# Designing a minibinder for a Verrucomicrobiales rhodanese-like domain-containing protein

Target, a rhodanese-like domain-containing protein from Verrucomicrobiales: MKIIALLLSPLLVTLPVKAEPGKTKTGAIVHLNAREAAQLLIDKDEKKRPLIIDIRTSAEFREGHLEGARQIDFLEDDFSAKIRKLDRTRAYLIHCRSGGRSSHSLALWKKLGFKKVYHLDGGILAWEKARQPVIISKPR

Starting minibinder: MNFEDYKDRPQTQELVEYVKAGGDPDSPSAAIRAFYALADEVKAPDTLEAFQEFVAQAEEYLAKQ

Predicted starting complex, target first:
Amino acid sequence: MKIIALLLSPLLVTLPVKAEPGKTKTGAIVHLNAREAAQLLIDKDEKKRPLIIDIRTSAEFREGHLEGARQIDFLEDDFSAKIRKLDRTRAYLIHCRSGGRSSHSLALWKKLGFKKVYHLDGGILAWEKARQPVIISKPR
Amino acid sequence: MNFEDYKDRPQTQELVEYVKAGGDPDSPSAAIRAFYALADEVKAPDTLEAFQEFVAQAEEYLAKQ
């Protein structure tokens, strides 16, 4: 009868390390190419349209960005705090320049339990290569 | 981005410590952010593959110390 092995082994795991509640709140990550992202952003159902989070620097954002994007700089120390303040029940489309920064950020979006996160593969470079529009914010 | 050209940068030294620790920082980590800050500063490629290649160069450098 092997009942002792199952119970005693979890004792060392369960006592020093509690159950991981965050694992039950992991959101879904969906990777999109630029064409798929563009189609999603013009979905007829406005509630399905994700909010765009551009995690590049302010200087990069000023040079051109997706229309409607909110900028939250991955390189700043307050990045995680700013992501934590977002409404986790909303869908987001996240991107950076070429996909590197945004790929590294995915663990945070998962840990915080965001319901739906779309990753724009290849970032704004792929977006522009697919001839998708960008805007330049001009101060007046 | 060539490791030898930037080995004395604070960002590169932060990444070297990341590699010494076995590459297991919290995400996003200061070391990961340091790489992308350097890449942005010097206008180098900043794909995930570029990060992985730079880490491999740091590992090679450490193996020769």

Every structure and binding outcome here is a computed prediction, and none has been measured in an experiment.

## Variant 1

Q: Is D46T, in a binder loop, expected to be affinity-enhancing or affinity-reducing?

A: It is expected to be reducing. The binder's D46 forms salt bridges with the target's R97 and R101 and hydrogen-bonds to target S98 through both side chain and backbone. With threonine, the model cannot place the binder confidently. Threonine keeps a hydrogen-bonding group but has no charge to offer the arginines, a loss that probably outweighs any relief from repulsion by the target's nearby E60. The starting design remains the running best.

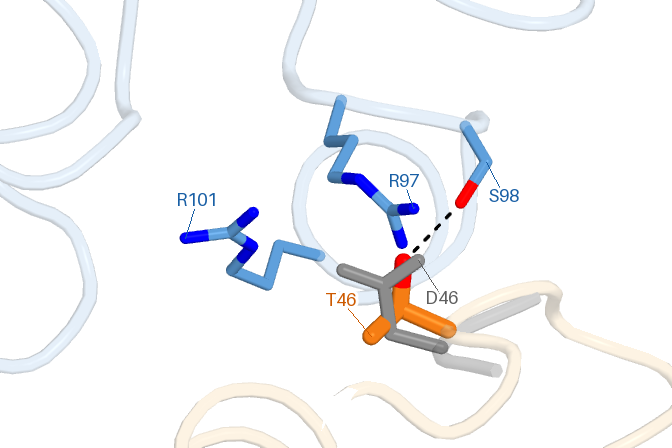
D46T beside the target's R97, S98 and R101, with the old side chain in gray, the new one in orange and target residues in blue. Here and below, any dashes link polar atoms that lie close in one sampled model; a bond that most other predictions lack is treated as absent in the text.

## Variant 2

Q: If the running best acquires Y36W in its second helix, which direction would binding move?

A: Downward, most likely. Like tyrosine, tryptophan packs against the target's G100, R101 and H104 and hydrogen-bonds to H104. The differences lie elsewhere. Binder P25 gains a backbone hydrogen bond to H104, and the backbone of binder D46 trades target S98 for G100. Binder I32 loses its packing on target F74, as does binder L48 on H104. The larger ring may nudge its neighbors out of position, and Y36 stays.

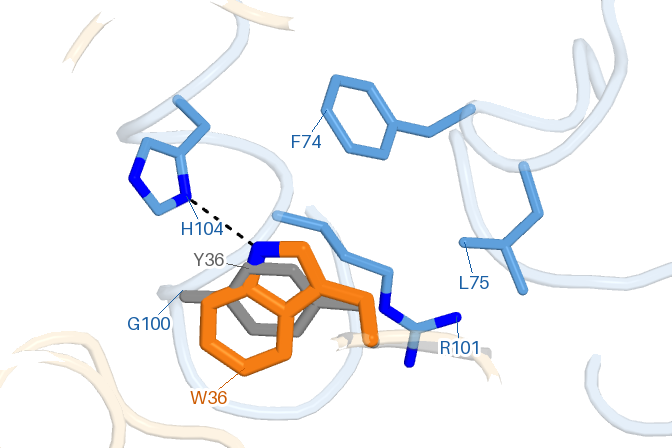
Y36W with the target's F74, L75, G100, R101 and H104.

## Variant 3

Q: True or false: with Q11E and E14A in its first helix and V42A in its second, the binder no longer binds the target as well as the running best.

A: False; it is predicted to bind better. None of these positions makes a steady contact with the target, before or after. Elsewhere, the backbone of binder P25 gains a hydrogen bond to target H104, while binder I32 stops packing on target F74. The same shifts accompany the weaker Y36W variant, so the contacts do not explain the gain. No single change can take the credit, and all three carry forward in the new running best.

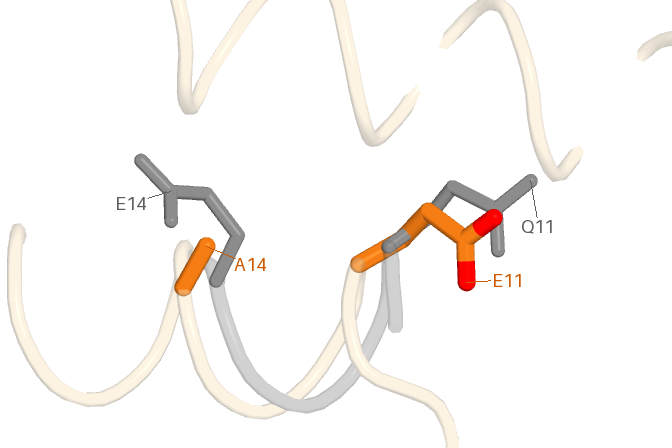
Q11E and E14A, with no target residue close enough to be drawn.

## Variant 4

Q: Is the effect of the loop change D46S on binding best classed as increased, decreased or unchanged?

A: Predicted binding is decreased, by a large margin. The aspartate's salt bridges to the target's R97 and R101 and its hydrogen bonds to S98 give way to a complex with no reliable arrangement. Serine, like threonine, offers a neutral hydroxyl in place of a carboxylate. Since the unbranched replacement also fares poorly, the missing negative charge is a likelier cause than threonine's shape. D46 is retained.

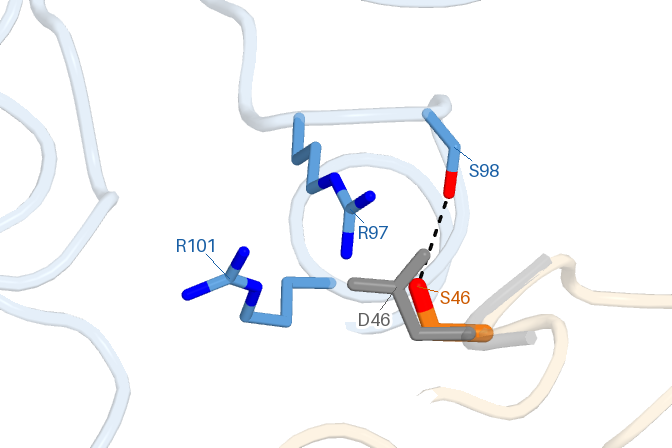
D46S beside the target's R97, S98 and R101.

## Variant 5

Q: Would the R33I variant, changed in the second helix, bind the target better or worse than the running best?

A: Far worse, according to the prediction. The binder's R33 does two jobs along a target loop: it packs against F74 and L75, and its charged tip forms a salt bridge with D77. With isoleucine, the model finds no convincing way to dock the binder. A short, branched hydrocarbon might suit the two nonpolar residues, but it lacks the reach and charge to pair with D77. R33 stays.

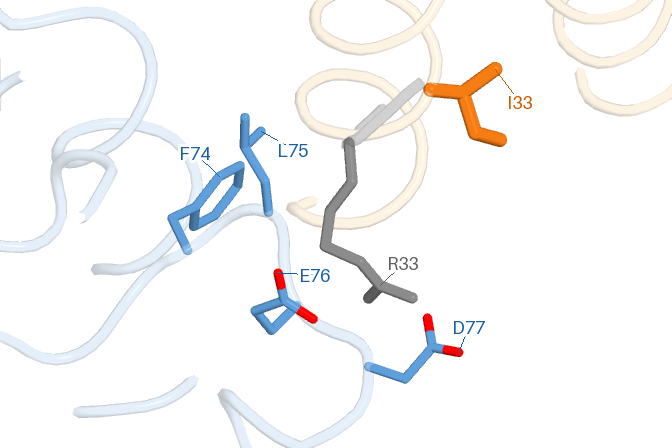
R33I laid onto the earlier design's pose, with the target's F74, L75, E76 and D77.

## Variant 6

Q: Is F51L, in the binder's third helix, expected to enhance or reduce affinity?

A: It is expected to reduce it greatly. The binder's F51 packs against target H104, and with leucine the binder's position becomes uncertain. Leucine is still hydrophobic, but it is smaller and has no flat aromatic face to present to a histidine. Size or ring shape therefore seems to matter here, and F51 is kept.

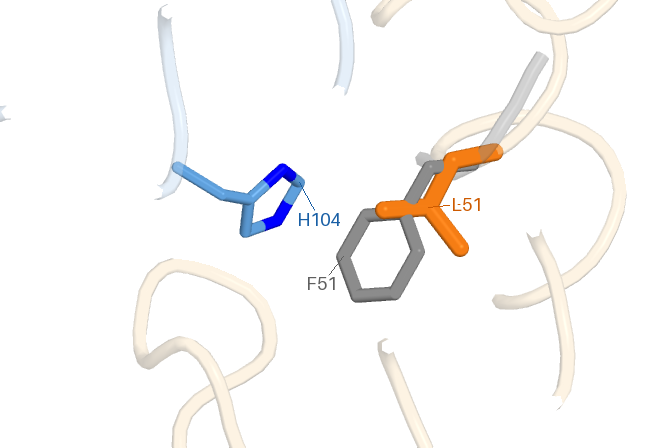
F51L beside the target's H104.

## Variant 7

Q: Suppose the running best acquires D26W and T47Q in its loops and R33S in its second helix. Which way would binding move?

A: Steeply downward, most likely. Beforehand, binder D26 only grazes the target's H104 and A107, R33 packs on F74 and L75 and pairs with D77, and the T47 backbone hydrogen-bonds to S98. Afterward, the model settles on no trustworthy complex. Losing the arginine is a plausible contributor, given R33I, but this variant cannot separate the three effects. None of the changes is kept.

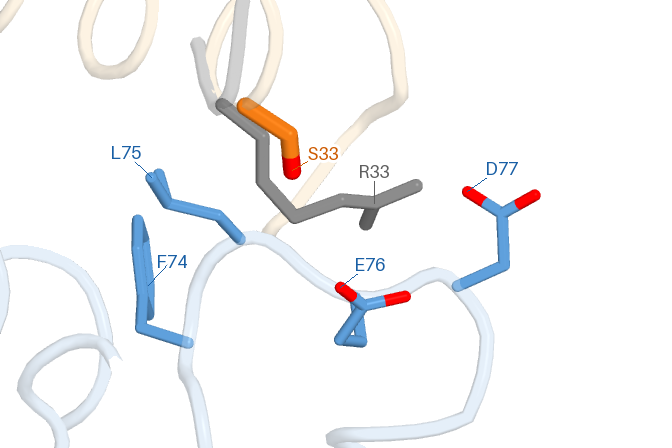
R33S laid onto the earlier design's pose, with the target's F74, L75, E76 and D77.

## Variant 8

Q: True or false: with L48R in its third helix, the binder binds the target less well than the running best.

A: False; predicted binding improves. The binder's L48 packs against S103 and H104 on a target helix. Arginine keeps the packing on H104 and adds a hydrogen bond to S103, while binder P28 gains packing on target F79. This partly polar site appears to suit a side chain with a hydrocarbon stem and a hydrogen-bonding tip, which leucine lacks. L48R joins the running best.

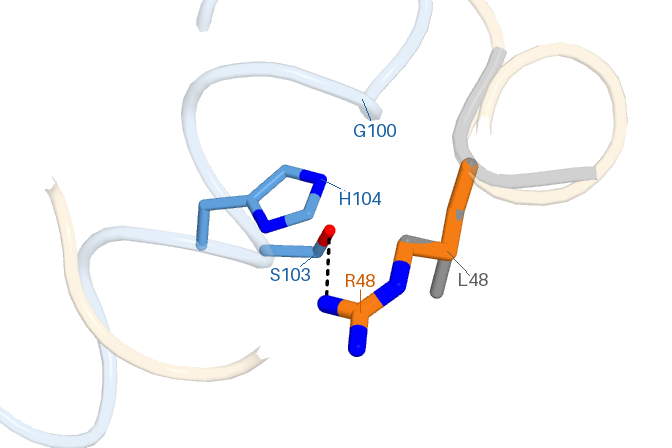
L48R with the target's G100, S103 and H104.

## Variant 9

Q: Does R33W, in the second helix, leave binding increased, decreased or unchanged?

A: Sharply decreased, in the prediction. Arginine packs on the target's F74 and L75 and pairs with D77, whereas the tryptophan variant cannot be positioned with confidence. Tryptophan offers ample surface for packing and can donate a hydrogen bond, but it cannot form a salt bridge. Bulk seems no substitute for a flexible, positively charged side chain, so R33 remains.

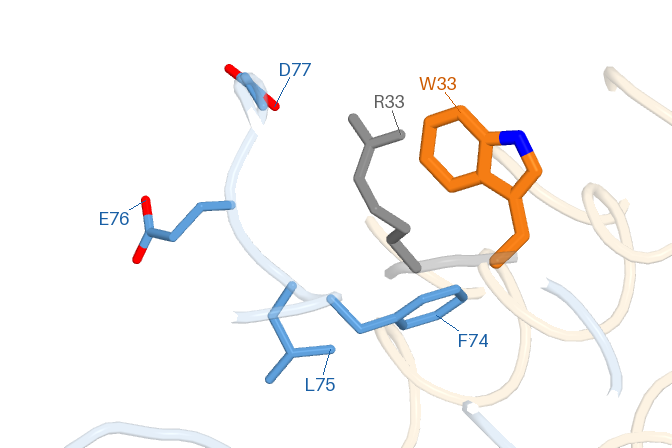
R33W laid onto the earlier design's pose, with the target's F74, L75, E76 and D77.

## Variant 10

Q: Would a variant with only the loop change T47Q bind better or worse than the running best?

A: It is predicted to bind much worse. The binder's T47 hydrogen-bonds to target S98 through its backbone, and with glutamine no dependable binding mode emerges. Glutamine has the same backbone groups, so that contact alone does not explain the result. Threonine sits just before the third helix and may cap it or shape the loop that presents D46. T47Q could thus also have contributed to the outcome of variant 7. T47 stays.

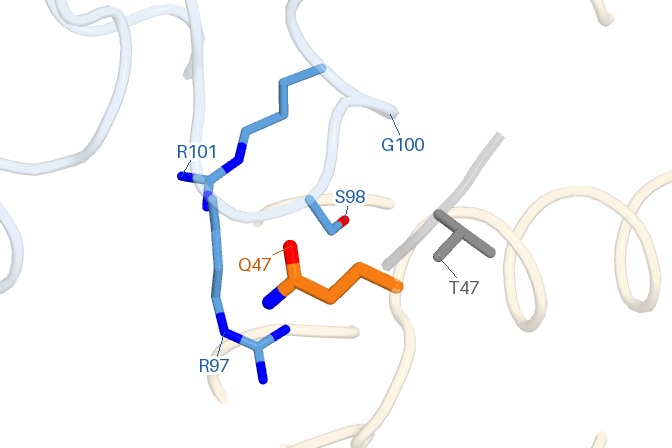
T47Q laid onto the earlier design's pose, with the target's R97, S98, G100 and R101.

## Variant 11

Q: Now that the running best carries R48, is F51L in the same helix expected to be affinity-enhancing or affinity-reducing?

A: It is expected to be strongly reducing. This time the modelled complex shows what shifts: leucine only brushes target H104, where phenylalanine packs against it. Binder P28 also loses its packing on target F79, and the backbone of binder T47 loses its hydrogen bond to target S98. The aromatic ring may therefore help seat the binder across the whole site. F51 is again kept.

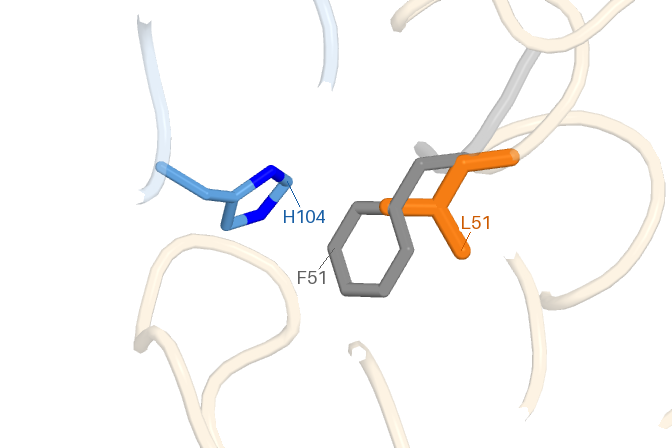
F51L next to the target's H104.

## Variant 12

Q: If the running best takes on P28V, in the loop before its second helix, where would binding go?

A: Upward, most likely. The binder's P28 packs against the target's F74, F79 and L108. Valine keeps both phenylalanines and packs against S105 in place of L108. Both side chains are compact and nonpolar, as suits this aromatic patch. Valine's branched shape, or a backbone freed from the proline ring, may allow a closer fit, though the contacts do not settle the reason. P28V is carried into the running best.

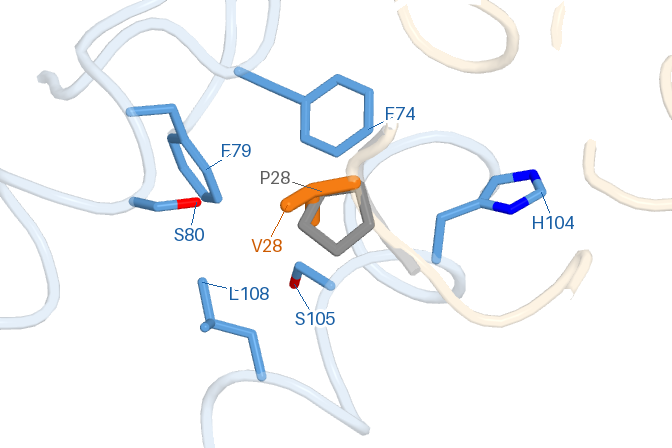
P28V among the target's F74, F79, S80, H104, S105 and L108.

## Variant 13

Q: True or false: with A37L in the second helix, binding falls below that of the running best.

A: True; it is predicted to fall far below. The binder's A37 makes only glancing contact with target L75, and the leucine variant has no well-defined placement on the target. A larger hydrophobic group could in principle add packing against L75, but there may be too little room for it. A light contact need not mean an empty pocket. A37 is retained.

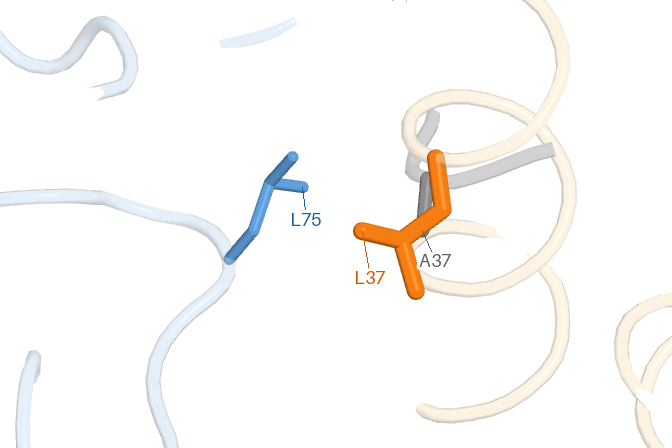
A37L beside the target's L75.

## Variant 14

Q: How should the effect of R33F, in the second helix, be classified: binding increased, decreased or unchanged?

A: Decreased, and heavily so in the model. Arginine's packing on the target's F74 and L75 and its salt bridge to D77 give way to an uncertain complex. Phenylalanine looks like a natural partner for F74, yet it fares poorly, as isoleucine and tryptophan do. All three remove the positive charge, which suggests that pairing with D77 is central to this position. R33 stays.

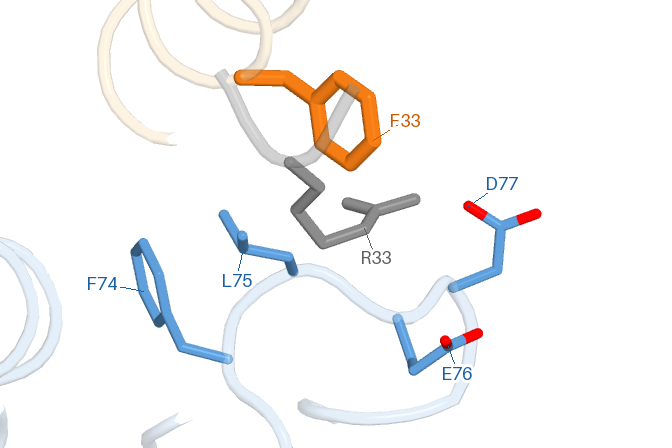
R33F with the target's F74, L75, E76 and D77.

## Variant 15

Q: Would the S27E variant, changed in the loop before the second helix, bind better or worse than the running best?

A: Considerably worse, by prediction. The binder's S27 hydrogen-bonds to the backbone of target H104 in the starting design, but makes only slight contact with H104 in the running best. With glutamate, the model is unsure where the binder sits. So light a contact does not explain the drop. A longer, charged side chain may crowd the target or disturb the loop carrying binder P25 and V28. S27 is kept.

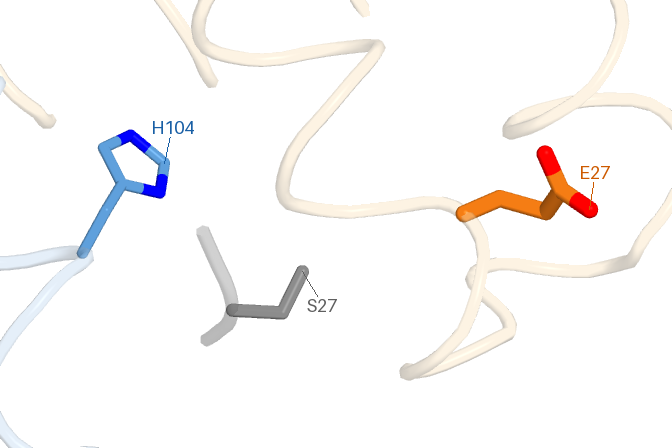
S27E laid onto the earlier design's pose, beside the target's H104.

## Variant 16

Q: Is R48K, in the third helix, expected to strengthen or weaken affinity?

A: It is expected to weaken it. Lysine packs on the target's S103 and H104, much as the original leucine does, but lacks arginine's hydrogen bond to S103. Binder V28 also loses its packing on target F79, while binder D46 is no longer close to the like-charged target E60. Since lysine keeps the positive charge, arginine's advantage probably comes from the reach and hydrogen-bonding geometry of its guanidinium group. R48 remains.

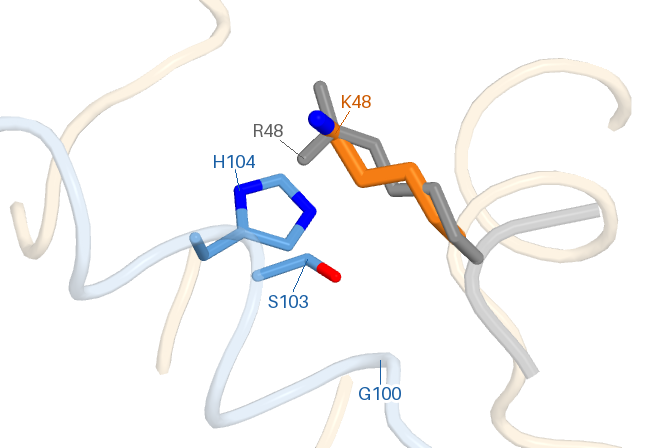
R48K with the target's G100, S103 and H104.

## The best design and what the target wants

The best design overall is variant 12, which carries Q11E, E14A, P28V, V42A and L48R. It is predicted to bind far better than the start, and its interface is modelled with confidence.

Final sequence: MNFEDYKDRPETQALVEYVKAGGDPDSVSAAIRAFYALADEAKAPDTREAFQEFVAQAEEYLAKQ

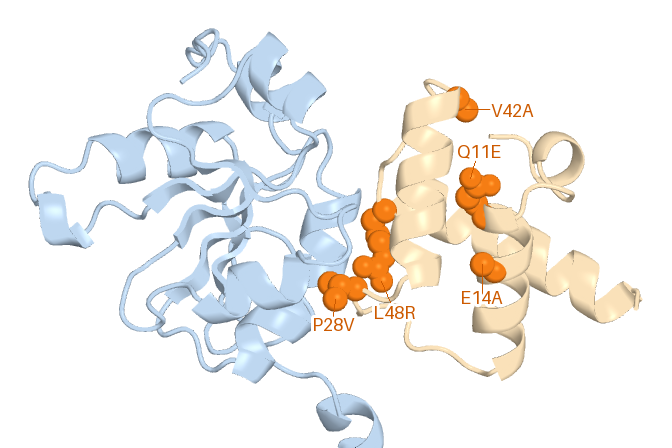
The whole final complex, with the target in pale blue, the binder in pale orange and the side chains that differ from the start as orange spheres.

The predictions favor a binder that surrounds target H104 and makes salt bridges on either side of it. Around H104, they favor tyrosine at binder position 36, phenylalanine at 51 and arginine at 48, which also hydrogen-bonds to target S103. Packing from binder I32 and a backbone hydrogen bond from P25 complete that cluster. On one side, a carboxylate at binder position 46 engages the target's R97, S98 and R101, with threonine preferred at 47. On the other, arginine at binder position 33 lies along the target's F74 and L75 and pairs with D77, while a compact, nonpolar valine at 28 meets the target's F74 and F79.

The predictions disfavor neutral side chains at binder positions 33 and 46, leucine at 51, and lysine or leucine in place of arginine at 48. They also disfavor the larger side chains tried at 27, 36, 37 and 47, even where the original residue makes little contact with the target.